Scientist: A serine on one helix of the target meets several of the nanobody's side chains at once. The target is stringent starvation protein B from Nautiliaceae: MIFEDLEFRNLKEKHAKEILSFLLQKQEEFDILCAYRDIDFNPSLPKHISSQFKDVIIFSLANYTLSTAHFEGEKLVFEAGFGEENFGSVVSVPIETILQISQNDTPLFINVSASIPKPKEEKPKNPFALNPRNKKLLD

The starting nanobody is: DVQLQESGGGLVQAGGSLRLSCAASGSIDSLGVLGWWRQAPGKEREFVARIDSERNTSLADSVKGRFTISIDSAENTLALQMNRLKPEDTAVYYCFAVRVRLYWGQGTQVTVSS

In silico complex, binder last:
Amino acid sequence: MIFEDLEFRNLKEKHAKEILSFLLQKQEEFDILCAYRDIDFNPSLPKHISSQFKDVIIFSLANYTLSTAHFEGEKLVFEAGFGEENFGSVVSVPIETILQISQNDTPLFINVSASIPKPKEEKPKNPFALNPRNKKLLD
Amino acid sequence: DVQLQESGGGLVQAGGSLRLSCAASGSIDSLGVLGWWRQAPGKEREFVARIDSERNTSLADSVKGRFTISIDSAENTLALQMNRLKPEDTAVYYCFAVRVRLYWGQGTQVTVSS
């Protein structure tokens, strides 16, 4: 399947970053639908908020949040508010987890490969750490 | 934590220029994005300009062609050059920065008289 091929996945990730760069340069509002994996929150979200997320999460980048959005490596980083209390957190989203970029419910970009975790290099990292044969793989 | 302090505000006549500066307590080059928001009395905060770590800049339509945002790594400051000022630019101007946390300055008043 072509969307499992690593070169194709890297191509889609590159295109996603280019579209995001365009939107950020123009400060155009957009939404992203992300597979809920490897997304970091700082500070961490309270459990009553984080327990609501399962397979996917939607982030809306508008106004203030949009102005904070930028890239750090292959991650999109921005500050957003969550829950009724508007709990503020800086969010770090791996671009490869972005399933869809949309504006006003109009899809601008779709990457179905994002629903499948990327293959990782399989090599021993540190023999003193947890044994890799105990199925502790890099994400 | 990074502390931010704005300076350079003041009173200026319409058509005039001001240069705002934002000093950072830590290395400004380590921040992912920096920028300016402003708030006029009785209005919501309004985006003005931003600059990222690769020096790509974005400005609000209302200030394009009049304002320029820049980073001075040697002085460790963020700057906003404001030219052809209008009374509508009257506001408190806040600098901000984002990397691990969002940081705000205290604000600097800009008043543009007609």

How do they fit together?

Colleague: Every structure and outcome here is a computer prediction, with nothing measured. Numbering runs sequentially along each chain, not by an antibody scheme. That serine, Ser67, lies against the binder's Trp37, Phe47, Arg50 and Phe96. The binder's CDR2 reaches the target's Gln25, and its CDR3 reaches Glu79. Each step is compared with the template, the best design so far.

Scientist: Suppose V33W goes into CDR1. What happens to binding?

Colleague: It is predicted to weaken sharply. The binder's Val33 rests against the target's Thr68 and His70, and with tryptophan there is no reliable pose. The indole is probably too big for that space.

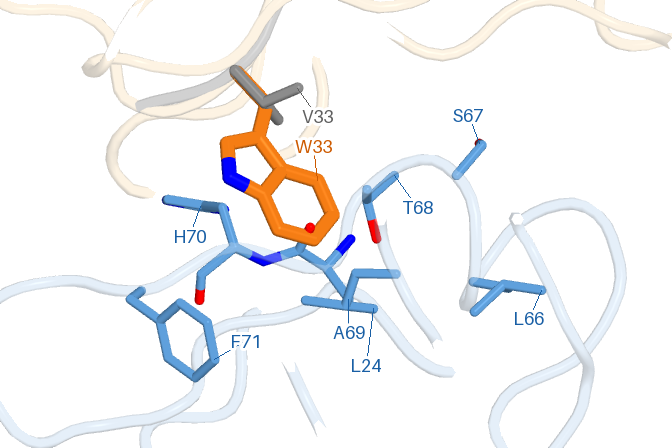
V33W, laid onto the earlier pose near Thr68 and His70, with the old side chain gray, the new one orange and target residues blue. In every panel, a dashed line is a polar contact in that particular model; the discussion ignores those that don't recur across predictions.

Scientist: Were the binder to carry G32D/N56D/L102I, one in each CDR, how would it fare?

Colleague: Likely far worse than the template. Gly32 and Asn56 only graze the target's His70 and Gln25, while Leu102 leans on its Glu79. The variant has no dependable pose. New negative charges or isoleucine's branching could be responsible, but their effects can't be separated.

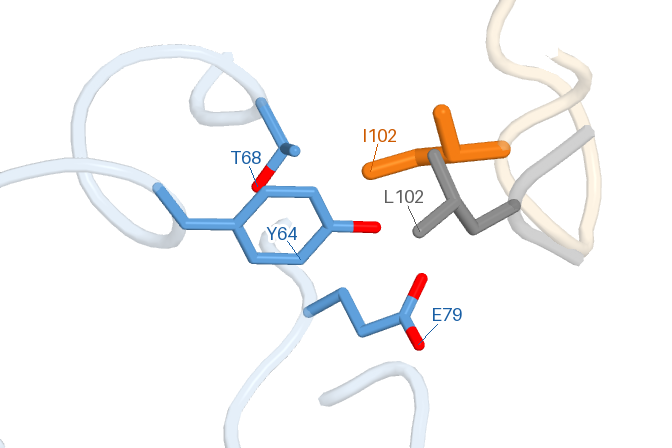
L102I near the target's Tyr64, Thr68 and Glu79.

Scientist: Does L102G alone bind more or less avidly?

Colleague: More avidly, by the prediction, so it becomes the template. Where leucine pressed against the target's Glu79, glycine just brushes Tyr64, Glu79 and Val90. A greasy side chain is a poor partner for a carboxylate, and removing it may let CDR3 settle.

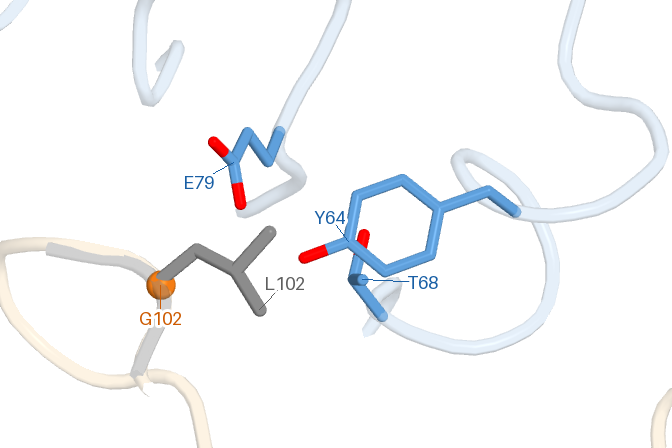
L102G beside the target's Tyr64, Thr68 and Glu79.

Scientist: Suppose we introduce V98I, also in CDR3?

Colleague: Binding would probably weaken. Valine contacts the target's Thr68 and His70; isoleucine keeps Thr68 but trades His70 for Glu79. The binder's Val33 also loses Thr68, and Val100 loses a backbone hydrogen bond to the target's Asn42. One extra carbon seems enough to displace the neighbors.

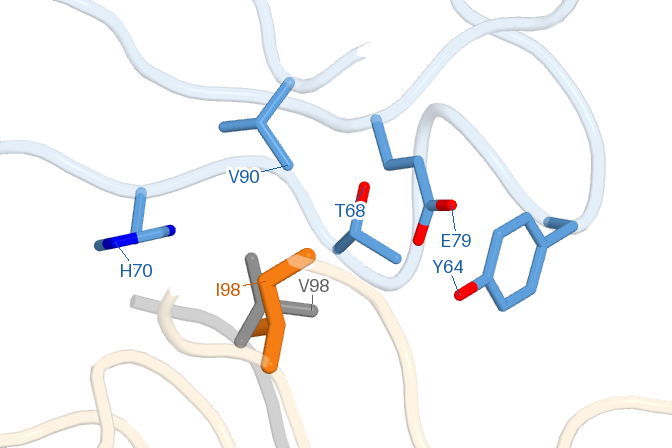
V98I among the target's Thr68, His70 and Glu79.

Scientist: How would the binder fare with R50K in CDR2?

Colleague: Likely much worse. Arg50 lies against the target's Gln27 and Ser67 and hydrogen-bonds to the backbone of Leu66, Ser67 and Ala69. With lysine, the model finds no convincing pose. The charge is unchanged, so what matters is presumably arginine's broad guanidinium, which can reach several backbone oxygens together.

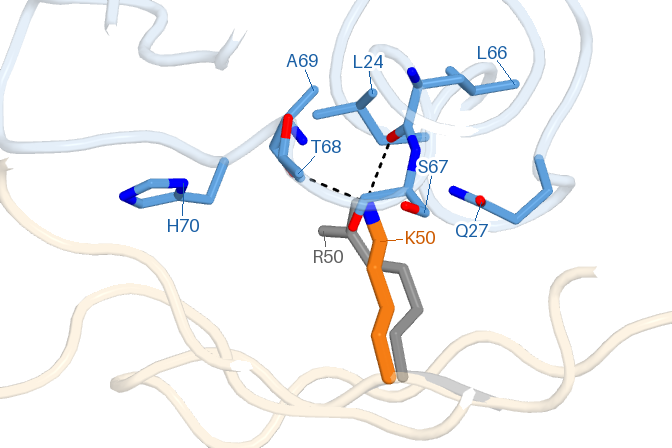
R50K by the target's Gln27, Leu66, Ser67 and Ala69.

Scientist: Is N56I, in the same loop, a stronger or weaker binder?

Colleague: Stronger, as modelled, and it is carried forward. Asparagine hardly reaches the target's Gln25, whereas isoleucine nestles against it, plausibly along glutamine's nonpolar stem. The binder's Phe96 also gains the target's Tyr64. That comes despite Val33 losing Thr68, and Trp37 losing Asn63 and its hydrogen bond to Ser67.

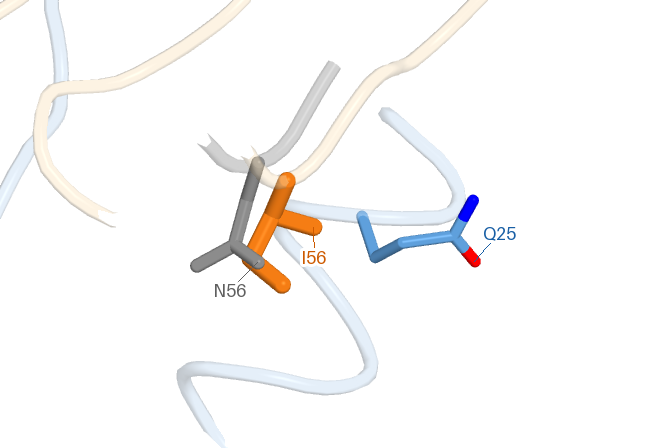
N56I next to the target's Gln25.

Scientist: What happens if G32A/T57G/S58I goes into CDR1 and CDR2?

Colleague: Predicted binding drops steeply. Ala32 makes firmer contact with the target's His70, Phe96 gains Ser67, and Gly102 gains a backbone hydrogen bond to Tyr64. But Gly57 loses threonine's backbone bond to the target's Gln25, Ile58 replaces serine's bonds to the Leu24 and Gln25 backbone with simple packing on Gln25, and Ile56 comes away. CDR2's hold may be loosened, though no single substitution can be blamed.

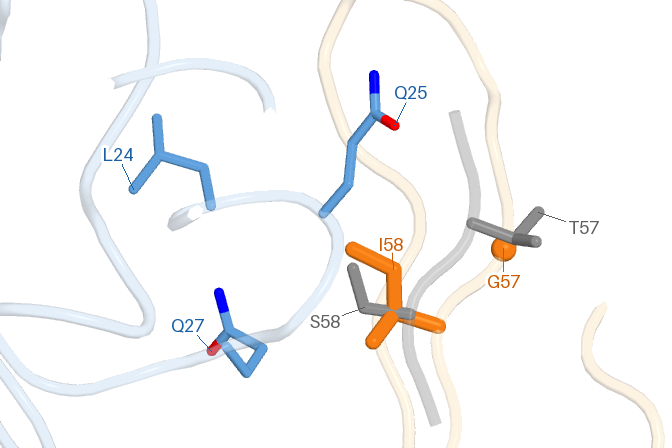
S58I and T57G near the target's Leu24, Gln25 and Gln27.

Scientist: Were it to carry V33Q/R50T/F96D, across the three CDRs, how would it compare?

Colleague: Likely far below the template, with no trustworthy pose. Val33 was touching the target's His70, Arg50 bonding to the backbone around Ser67, and Phe96 covering Tyr64 and Thr68. Threonine is too short to stand in for arginine, and the other two turn nonpolar contacts polar. Any of these could contribute.

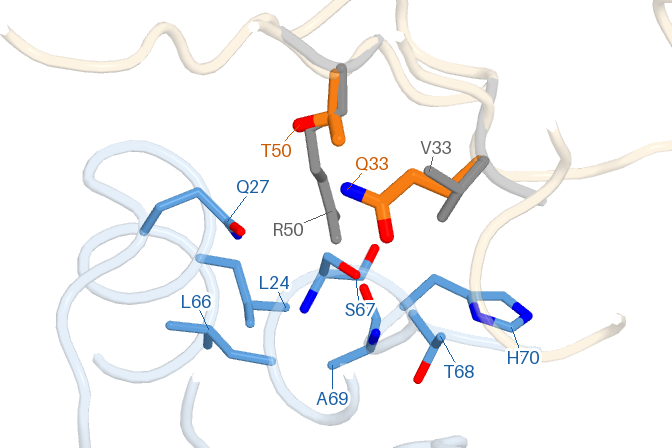
R50T and V33Q, laid onto the earlier pose near the target's Ser67, Ala69 and His70.

Scientist: Does V100G in CDR3 bind more or less avidly?

Colleague: More avidly, the model says, making it the template. Valine sat against the target's Val90; glycine only skims Val90 and Glu79. Elsewhere, the binder's Arg101 meets Glu79, Phe96 gains Ser67, and Glu54 forms a salt bridge with the target's Lys17. Glycine's flexibility may allow a better overall fit.

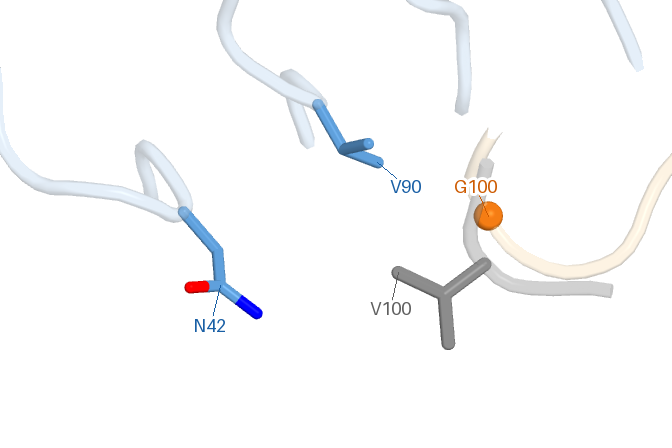
V100G near the target's Asn42 and Val90.

Scientist: Suppose that position then takes G100F?

Colleague: Binding would probably decline. Despite its size, phenylalanine barely reaches the target's Val90, and the light touch on Glu79 disappears. With glycine ahead of both valine and phenylalanine, backbone freedom seems more useful here than nonpolar surface.

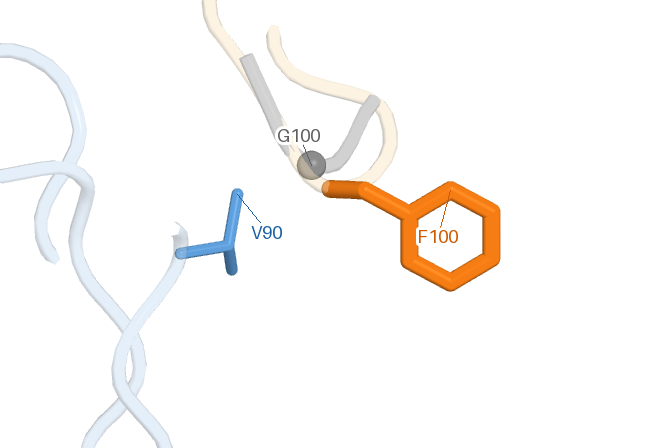
G100F beside the target's Val90.

Scientist: How would S58V in CDR2 fare?

Colleague: Likely worse than the template. Ser58 now rests on the target's Gln25. Valine keeps that and adds Gln27, but the binder's Glu54 loses its salt bridge to Lys17. The local contacts don't explain the decline.

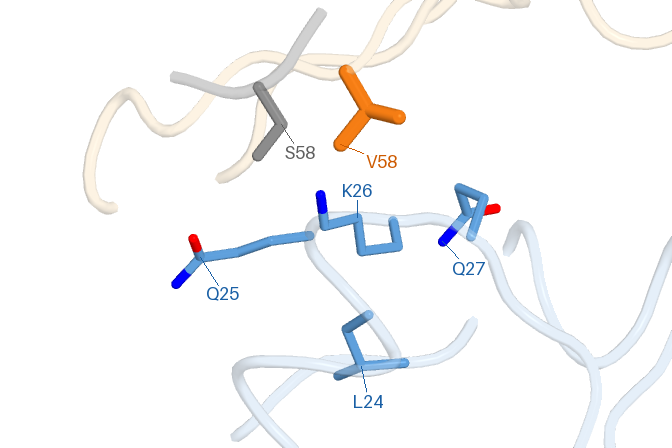
S58V by the target's Gln25 and Gln27.

Scientist: And is S58G more or less avid?

Colleague: About equally avid in the prediction, so the template stays. Glycine replaces serine's packing with a backbone hydrogen bond to the target's Gln25, while the binder's Phe47 gains Lys26 and Arg50 gains Leu24. Serine's side chain appears dispensable.

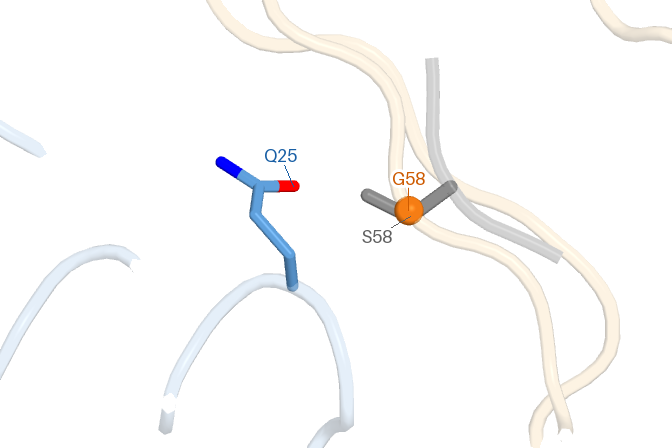
S58G next to the target's Gln25.

Scientist: Suppose G102D is introduced into CDR3. What follows?

Colleague: A large loss of predicted binding. In this template, Gly102's backbone hydrogen-bonds to the target's Tyr64. Aspartate also bonds to Tyr64 and lies against it, but brings a negative charge close to Glu79. The binder's Arg101 loses its packing and salt bridge with Glu79, and Phe96 loses Thr68. Repulsion is the likely cause.

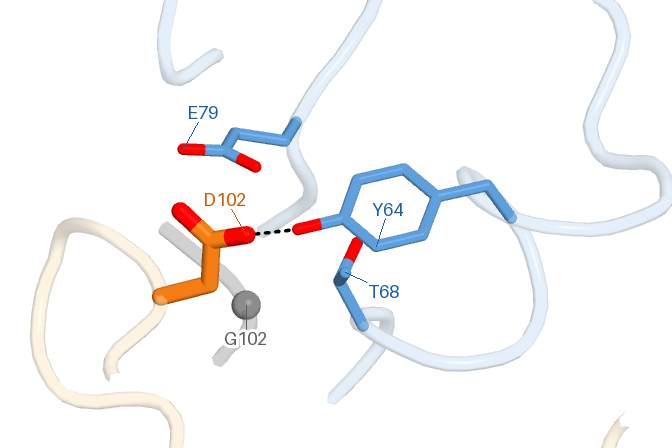
G102D near the target's Tyr64, Thr68 and Glu79.

Scientist: Were the binder to carry E54D/S58F/R99G, in CDR2 and CDR3, how would it do?

Colleague: Likely better, so this becomes the template. Phe58 leaves the target's Gln25 to lie across Lys26 and Gln27, whose long side chains can suit a flat ring. Asp54 gives up the Lys17 salt bridge, and Gly99 grazes Glu72 where arginine had no stable partner. The binder's Val33 regains Thr68, Trp37 regains its hydrogen bond to Ser67, and Phe47 moves from Gln27 to Ser67, although Arg101 lets go of Glu79. A better seat on the helix may explain the gain, but the credit belongs to the set.

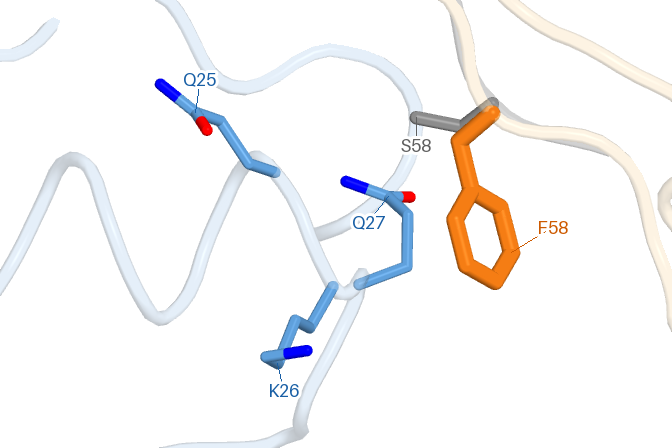
S58F by the target's Gln25, Lys26 and Gln27, with the old binder laid onto the new pose.

Scientist: Does F96S in CDR3 bind more or less avidly?

Colleague: Far less avidly, by the prediction. Phe96 covers the target's Ser67 and Thr68, and with serine no credible pose emerges. Losing the ring probably leaves a hollow at the center of the interface.

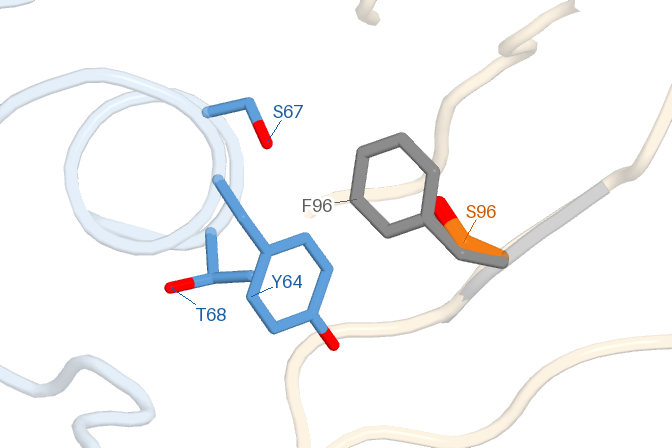
F96S, laid onto the earlier pose near the target's Tyr64, Ser67 and Thr68.

Scientist: Which design is best overall?

Colleague: The one carrying E54D/N56I/S58F/R99G/V100G/L102G. It is predicted to bind far better than the start, with a confidently modelled interface: DVQLQESGGGLVQAGGSLRLSCAASGSIDSLGVLGWWRQAPGKEREFVARIDSDRITFLADSVKGRFTISIDSAENTLALQMNRLKPEDTAVYYCFAVGGRGYWGQGTQVTVSS

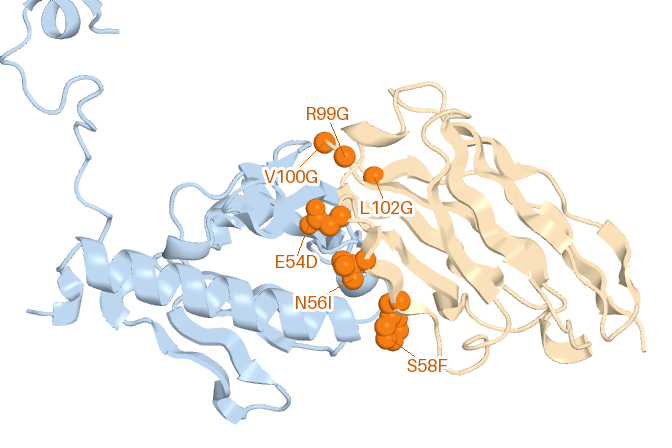
The whole final complex, with the target pale blue, the binder pale orange and side chains that differ from the start as orange spheres.

Scientist: So what does this target want from a binder?

Colleague: The predictions favor a close fit around its Tyr64 to His70 stretch. On the binder, that means arginine at 50 to bond with the backbone, phenylalanine at 96 over Ser67 and Thr68, and compact valines at 33 and 98 against Thr68 and His70. The framework's Trp37, Phe47 and Trp104 complete that surface, though no step varies them.

In CDR2, they favor isoleucine at 56 against the target's Gln25. Phenylalanine at 58 suits Lys26 and Gln27, with the caveat that it arrives alongside other substitutions. In CDR3, they favor glycine at 100 and 102, with Gly100 and Arg101 ending up hydrogen-bonded to the target's Asn42. The salt bridges to Lys17 and Glu79 appear optional.

They argue against extra bulk at 33, 98 or 100, lysine at 50, a small polar residue at 96, and an acid at 102 facing the target's Glu79.